Target: the DUF982 domain-containing protein from Phyllobacterium.

Target sequence: MRDLPFPYVTIETEQLGGTRNISSVEEAADFLEMYWPIKKGEKFVEAKQACIEALEGKIMCTAARSAFIEAAKEADIYVAEKRL

Starting nanobody, numbered sequentially along the chain: DVQLVESGGGLVQAGGSLRLSCAASGFTFSDNSMYWGRQAPGKGREWVSGILRSSSITAYASSVKGRFTISRDNAKNTLYLQMNNLKPEDTALYYCVKRKDPSAGGYDFNSDGYYWGQGTQVTVSS

A model of the two together, with the target as the first chain:
Amino acid sequence: MRDLPFPYVTIETEQLGGTRNISSVEEAADFLEMYWPIKKGEKFVEAKQACIEALEGKIMCTAARSAFIEAAKEADIYVAEKRL
Amino acid sequence: DVQLVESGGGLVQAGGSLRLSCAASGFTFSDNSMYWGRQAPGKGREWVSGILRSSSITAYASSVKGRFTISRDNAKNTLYLQMNNLKPEDTALYYCVKRKDPSAGGYDFNSDGYYWGQGTQVTVSS
Repeated sequence: MRDLPFPYVTIETEQLGGTRNISSVEEAADFLEMYWPIKKGEKFVEAKQACIEALEGKIMCTAARSAFIEAAKEADIYVAEKRL
Repeated sequence: DVQLVESGGGLVQAGGSLRLSCAASGFTFSDNSMYWGRQAPGKGREWVSGILRSSSITAYASSVKGRFTISRDNAKNTLYLQMNNLKPEDTALYYCVKRKDPSAGGYDFNSDGYYWGQGTQVTVSS
């Protein structure tokens, strides 16, 4: 079974009062679906698909993490990341 | 006490359908991702499908994608698996599965990081 955790990515969260560290594919997918500030854009769509593919074992969780980072940058909520 | 009680298994001919249910209690159901696992005779436990807290994010093992549909009813604390176009290789004991620590990631499905129900038997004849 594939490992789902990844080194954290820090994002801004107006709904949660500051910043939040996202450290797994499941957490990233939940955040994209439930809390994303603008649910549109090329990188947003790609990140949701990458998370699903990682959950299905089709890609590495680090690839889903990279897609999530790009989506966070697109949405202007990216803050920082823990190096790989 | 975490309790996961599966039902809906049985004997079905190849190409047939079954719907499994899992009644869950002892935890906040809507705060947890839920999974179906299975174990065929002589094999290890296999992840079949997962559904995240949002209910709209679902994932499937390649062997079942397009044939099985996971869903949940958070108001009834119930997890479902609709199984269509069943094949003899789907024969297994099917388990409702919950991560012990919902904030933890990276568990091997064969580890002790999960609660497993008692299972419901699905037998697919040719």

All structures and effects on binding described here were computed, and none has been tested by experiment.

## Design 1: S54G and A104D

Relative to the starting binder, S54G in CDR2 with A104D in CDR3 was computed to be favorable. S54 had rested against the target's E33 and M34, whereas G54 hydrogen-bonded to E33 through its backbone, as did binder S55 and S56. Binder L52 traded contact with target E26 for A29.

Glycine's flexibility may have let the loop turn its backbone NH groups toward the E33 carboxylate. Position 104 made no lasting contact either way, though neither edit was tested alone. Both edits entered the baseline.

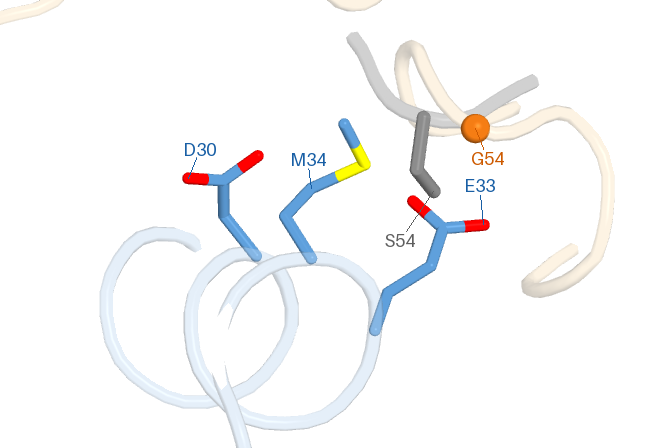
S54G near target D30, E33 and M34, with the old side chain in gray, the new in orange and target residues in blue. Dashes in these pictures mark polar contacts in a single prediction; the text goes by what most predictions agree on, which may be fewer bonds.

## Design 2: L52D and S56T

The CDR2 edits L52D and S56T were computed to be strongly unfavorable, and both were dropped. L52 had lain against target A29 and D30, and S56 had hydrogen-bonded to target E33. The variant could not be placed reliably. Aspartate beside D30 would risk charge repulsion, and threonine's extra methyl might crowd the loop.

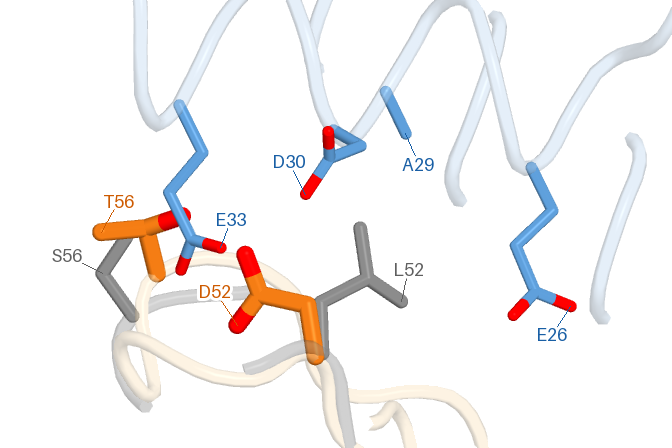
L52D and S56T overlaid on the earlier pose, with target E26, A29, D30 and E33.

## Design 3: A59G and G106N

Combining A59G in CDR2 with G106N in CDR3 was computed to be highly unfavorable. A59 had touched target L55 and E56, while G106 only grazed target D3, L4 and P5. No dependable pose emerged. Losing alanine's methyl may have removed a small packing contact and loosened the strand, but the asparagine could also have contributed.

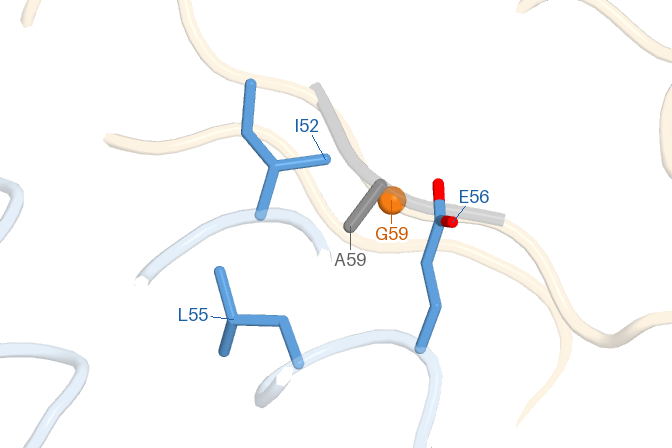
A59G with target I52, L55 and E56.

## Design 4: I57L and R99L

I57L in CDR2 and R99L in CDR3 were together computed to be very unfavorable. I57 had nestled among target A29, E33, K48 and I52, with a backbone hydrogen bond to E33, and R99 had formed a salt bridge with target E26. The new binding mode was uncertain. Leucine cannot supply that salt bridge, and at position 57 its different branching may have fitted poorly.

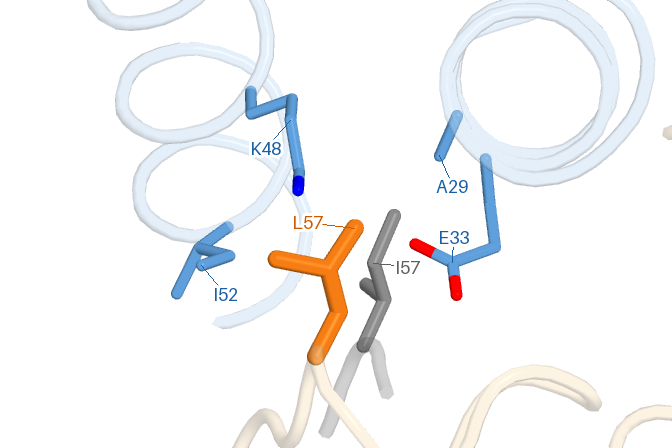
I57L among target A29, E33, K48 and I52.

## Design 5: R53G and T58S

With R53G and T58S, both in CDR2, the computed effect was strongly unfavorable. R53 had formed a salt bridge with target D30, leaned on target M34 and hydrogen-bonded to the target's Y35. T58 had only brushed target I52 and E56. No reliable pose was found, and stripping away the arginine's charge and reach seemed the likelier cause.

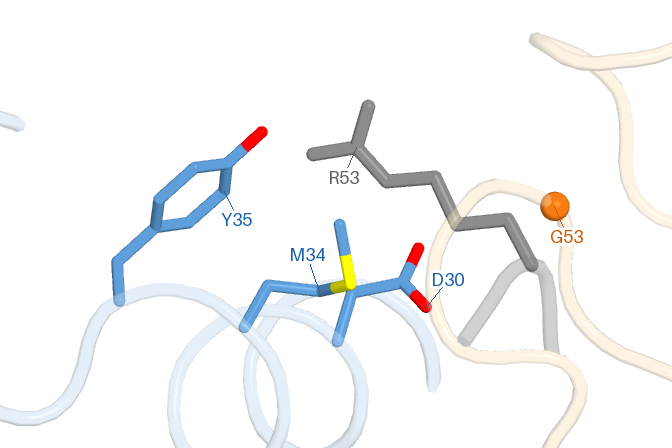
R53G with target D30, M34 and Y35.

## Design 6: R99P and G105Y

The CDR3 pair R99P and G105Y was computed to be roughly neutral. P99 gave up the salt bridge to target E26. Where G105 had skimmed target S24, Y105 packed against target L4, E26 and L55 and made a backbone hydrogen bond to E26. Binder Y107 gained a hydrogen bond to the backbone of target L55, but binder Y35 lost its bond to E26, and binder L52 its contact with target D30.

The gains may have offset the losses, suggesting that the R99 salt bridge was replaceable. The baseline stayed unchanged.

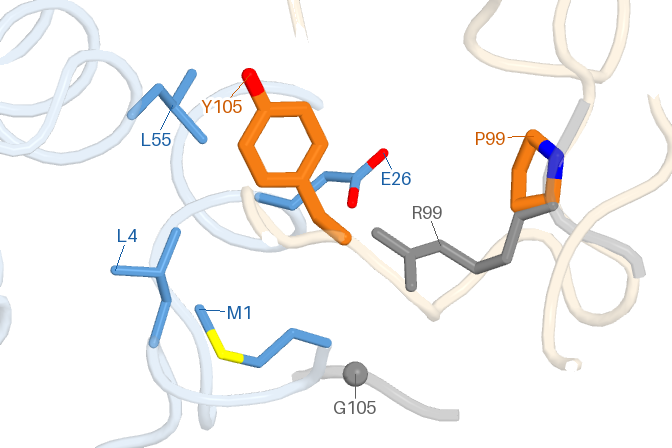
G105Y and R99P with target M1, L4, E26 and L55, the old binder overlaid on the new pose.

## Design 7: S33G and L52V

S33G in CDR1, paired with L52V, was computed to be markedly unfavorable. Binder S33 had hydrogen-bonded to target E26, and glycine has no hydroxyl to offer. Valine is still hydrophobic, but is shorter than leucine and branches nearer the backbone, so it may have fitted target A29 and D30 less well. Without a trustworthy pose, neither explanation could be checked.

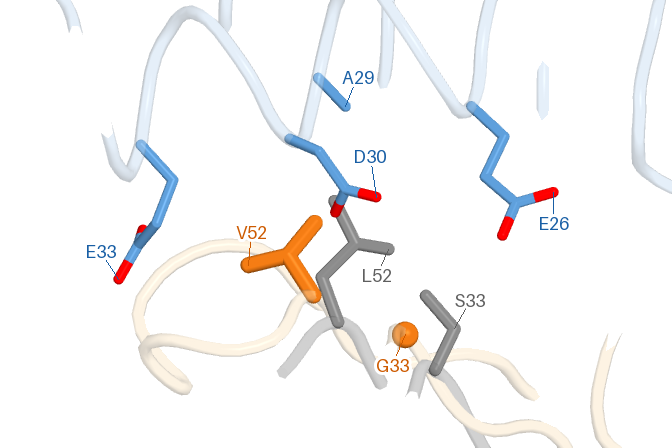
L52V and S33G with target E26, A29, D30 and E33.

## Design 8: I57L and G105L

Bringing I57L together with G105L was computed to be strongly unfavorable. No convincing pose replaced the one in which I57 sat among target A29, E33, K48 and I52 and G105 lay near target S24. Position 105 had accepted tyrosine in design 6, whereas I57L had now featured in two large setbacks. This suggested, without proving, that isoleucine's shape mattered.

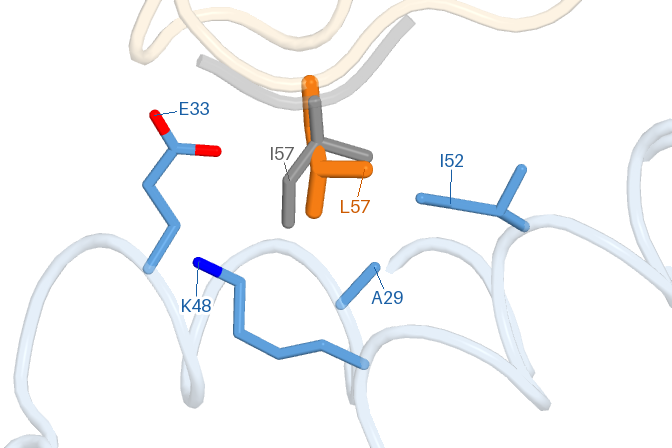
I57L beside target A29, E33, K48 and I52.

## Design 9: R53H and Y107W

For R53H with the CDR3 edit Y107W, the computed result was very unfavorable, with no well-defined placement. Histidine is shorter than arginine and mostly uncharged at neutral pH, so it probably could not keep the salt bridge to target D30 while reaching target M34 and Y35. Y107 had only lightly touched target R2 and D3, and the effect of enlarging it was unclear.

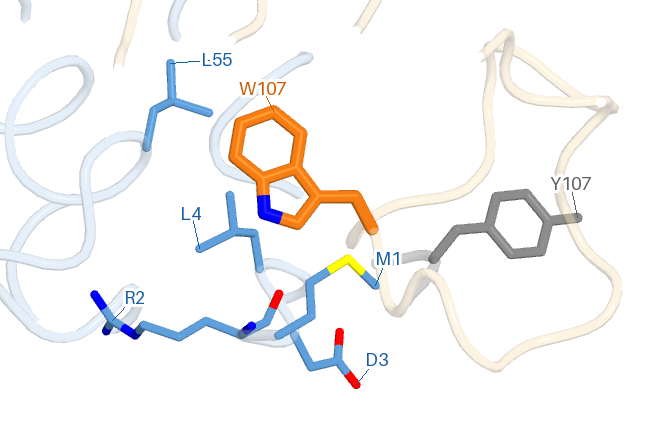
Y107W with target M1, R2, D3, L4 and L55.

## Design 10: S33D and I57F

S33D and I57F were computed to be highly unfavorable as a pair. The first put a negative charge where serine had hydrogen-bonded to the acidic target E26. The second put a bulky ring where isoleucine had fitted between target A29, E33, K48 and I52. Repulsion, crowding or both could explain why no firm pose was obtained.

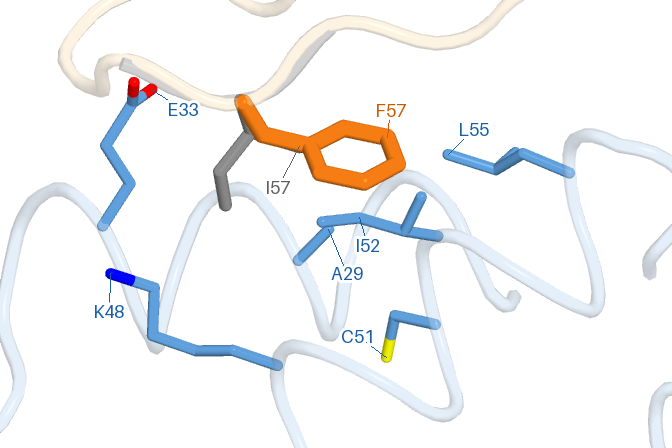
I57F overlaid on the earlier pose, with target A29, E33, K48, C51, I52 and L55.

## Design 11: R53S and Y107K

The combination of R53S and Y107K was computed to be strongly unfavorable, and its pose was unresolved. Serine lacks the charge and length with which R53 had engaged target D30, M34 and Y35. A lysine near target R2 and D3 evidently did not compensate. Glycine, histidine and serine at position 53 had now fared alike, pointing to a need for arginine, although each came with a second edit.

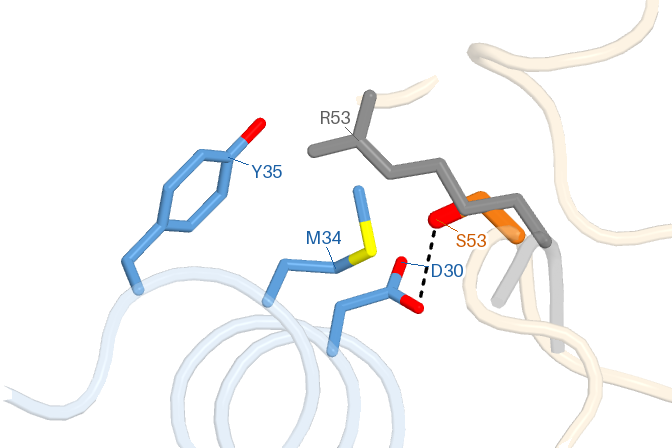
R53S with target D30, M34 and Y35.

## Design 12: L52N and G106K

L52N alongside G106K was computed to be sharply unfavorable. Asparagine replaced the nonpolar surface against target A29 and D30 with an amide, and lysine added a long side chain near target D3, L4 and P5. The complex could not be modeled with confidence. Since neutral asparagine fared like aspartate, loss of leucine's fit was a plausible shared cause.

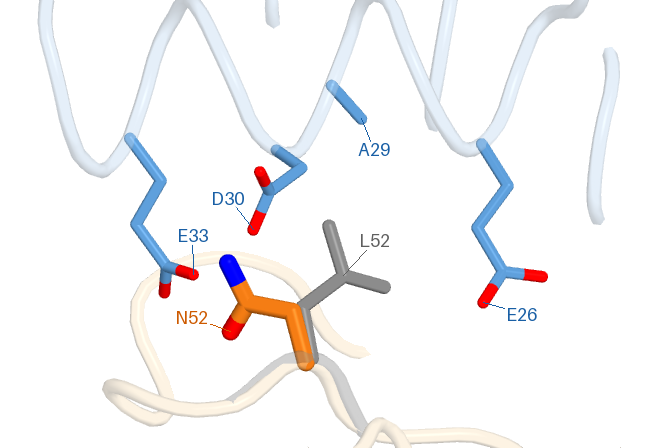
L52N overlaid on the earlier pose, with target E26, A29, D30 and E33.

## Design 13: G106R and Y107T

The neighboring CDR3 edits G106R and Y107T were computed to be favorable. G106 had grazed target D3, L4 and P5, and R106 grazed only D3. T107 kept tyrosine's faint contact with target R2 and D3 and added L4. These marginal contacts did not explain the gain. A positive charge might suit the acidic surroundings, but R106 formed no steady salt bridge. Both edits joined the baseline.

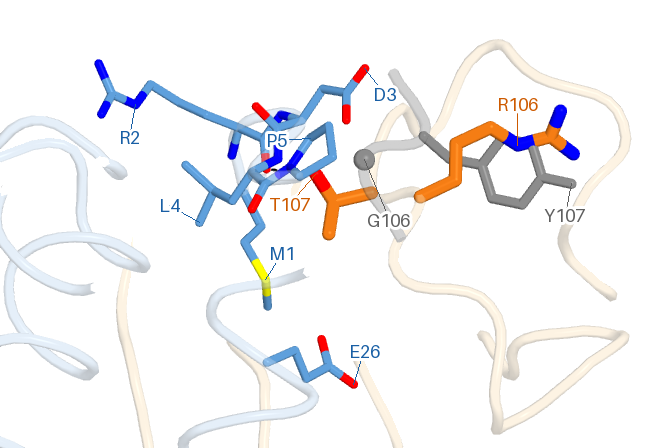
Y107T and G106R with target M1, R2, D3, L4, P5 and E26.

## Design 14: Y35W and G54F

Against the updated baseline, Y35W in CDR1 with G54F was computed to be very unfavorable. The binder's Y35 had packed against target M1 and E26 and hydrogen-bonded to E26. Tryptophan is larger and lacks the hydroxyl, while phenylalanine at 54 may have disturbed the backbone's approach to target E33. The variant yielded no credible pose.

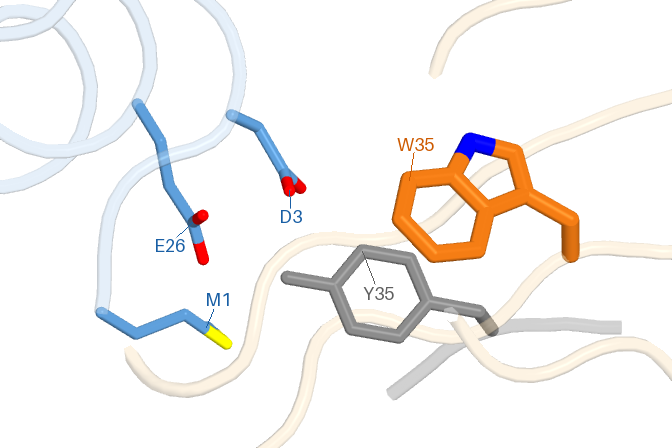
Binder Y35W with target M1, D3 and E26.

## Design 15: S33D and G54D

Introducing S33D and G54D was computed to be strongly unfavorable, and left the binder's position uncertain. Binder S33 had hydrogen-bonded to target E26, and binder G54 to target E33, so each edit brought a carboxylate toward another. Repulsion was plausible, as was the loss of glycine's flexibility, which would also fit the G54F result.

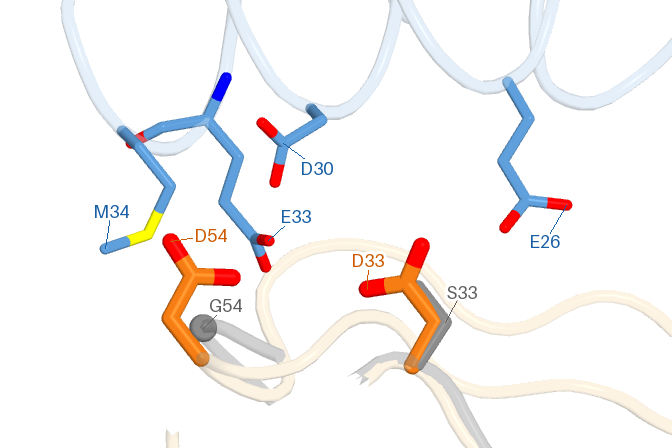
G54D and S33D overlaid on the earlier pose, with target E26, D30, E33 and M34.

## Design 16: L52I and T107I

L52I with T107I was computed to be highly unfavorable. I52 kept leucine's contacts with target A29 and D30 and added E26. I107 packed against target L4, which threonine had only brushed, and binder R53 gained packing against D30. However, binder G54, S55 and S56 all lost their backbone hydrogen bonds to target E33. Isoleucine's branching at 52 may have displaced CDR2, with the extra packing failing to make up for those bonds.

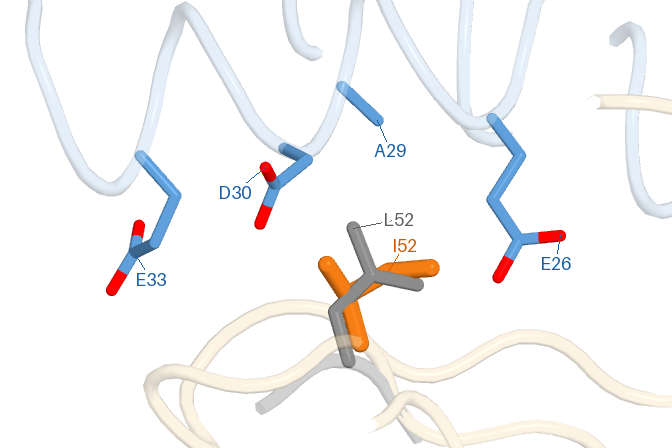
L52I with target E26, A29, D30 and E33.

## What the predictions favor

Design 13 was the best overall, carrying S54G, A104D, G106R and Y107T. It was computed to be far more favorable than the start, with moderate confidence in the modeled interface.

Final sequence: DVQLVESGGGLVQAGGSLRLSCAASGFTFSDNSMYWGRQAPGKGREWVSGILRGSSITAYASSVKGRFTISRDNAKNTLYLQMNNLKPEDTALYYCVKRKDPSDGRTDFNSDGYYWGQGTQVTVSS

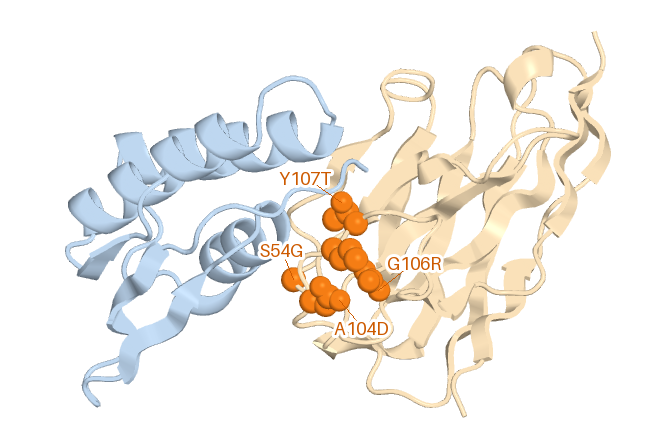
The final complex, with the target in pale blue, the binder in pale orange and side chains that differ from the start as orange spheres.

The predictions favor a CDR2 whose backbone at positions 54 to 57 hydrogen-bonds to target E33, with glycine at 54 and serine at 56. Around it, they favor leucine at 52 against target A29 and D30, a long, positive arginine at 53 for D30, and isoleucine at 57 between target A29, E33, K48 and I52.

Target E26 was served by the hydroxyls of binder S33 and Y35 and by R99, though the last appeared replaceable. Target E56 was held by binder A59, the Y60 backbone and a salt bridge from K65. CDR3 positions 104 to 107 offered the most room for variation.

The predictions argue against acidic residues facing target E26, D30 or E33, against bulk at binder position 54, against shortening R53, and against even conservative swaps at 52 and 57. Because edits always came in pairs, each of these preferences remains an inference.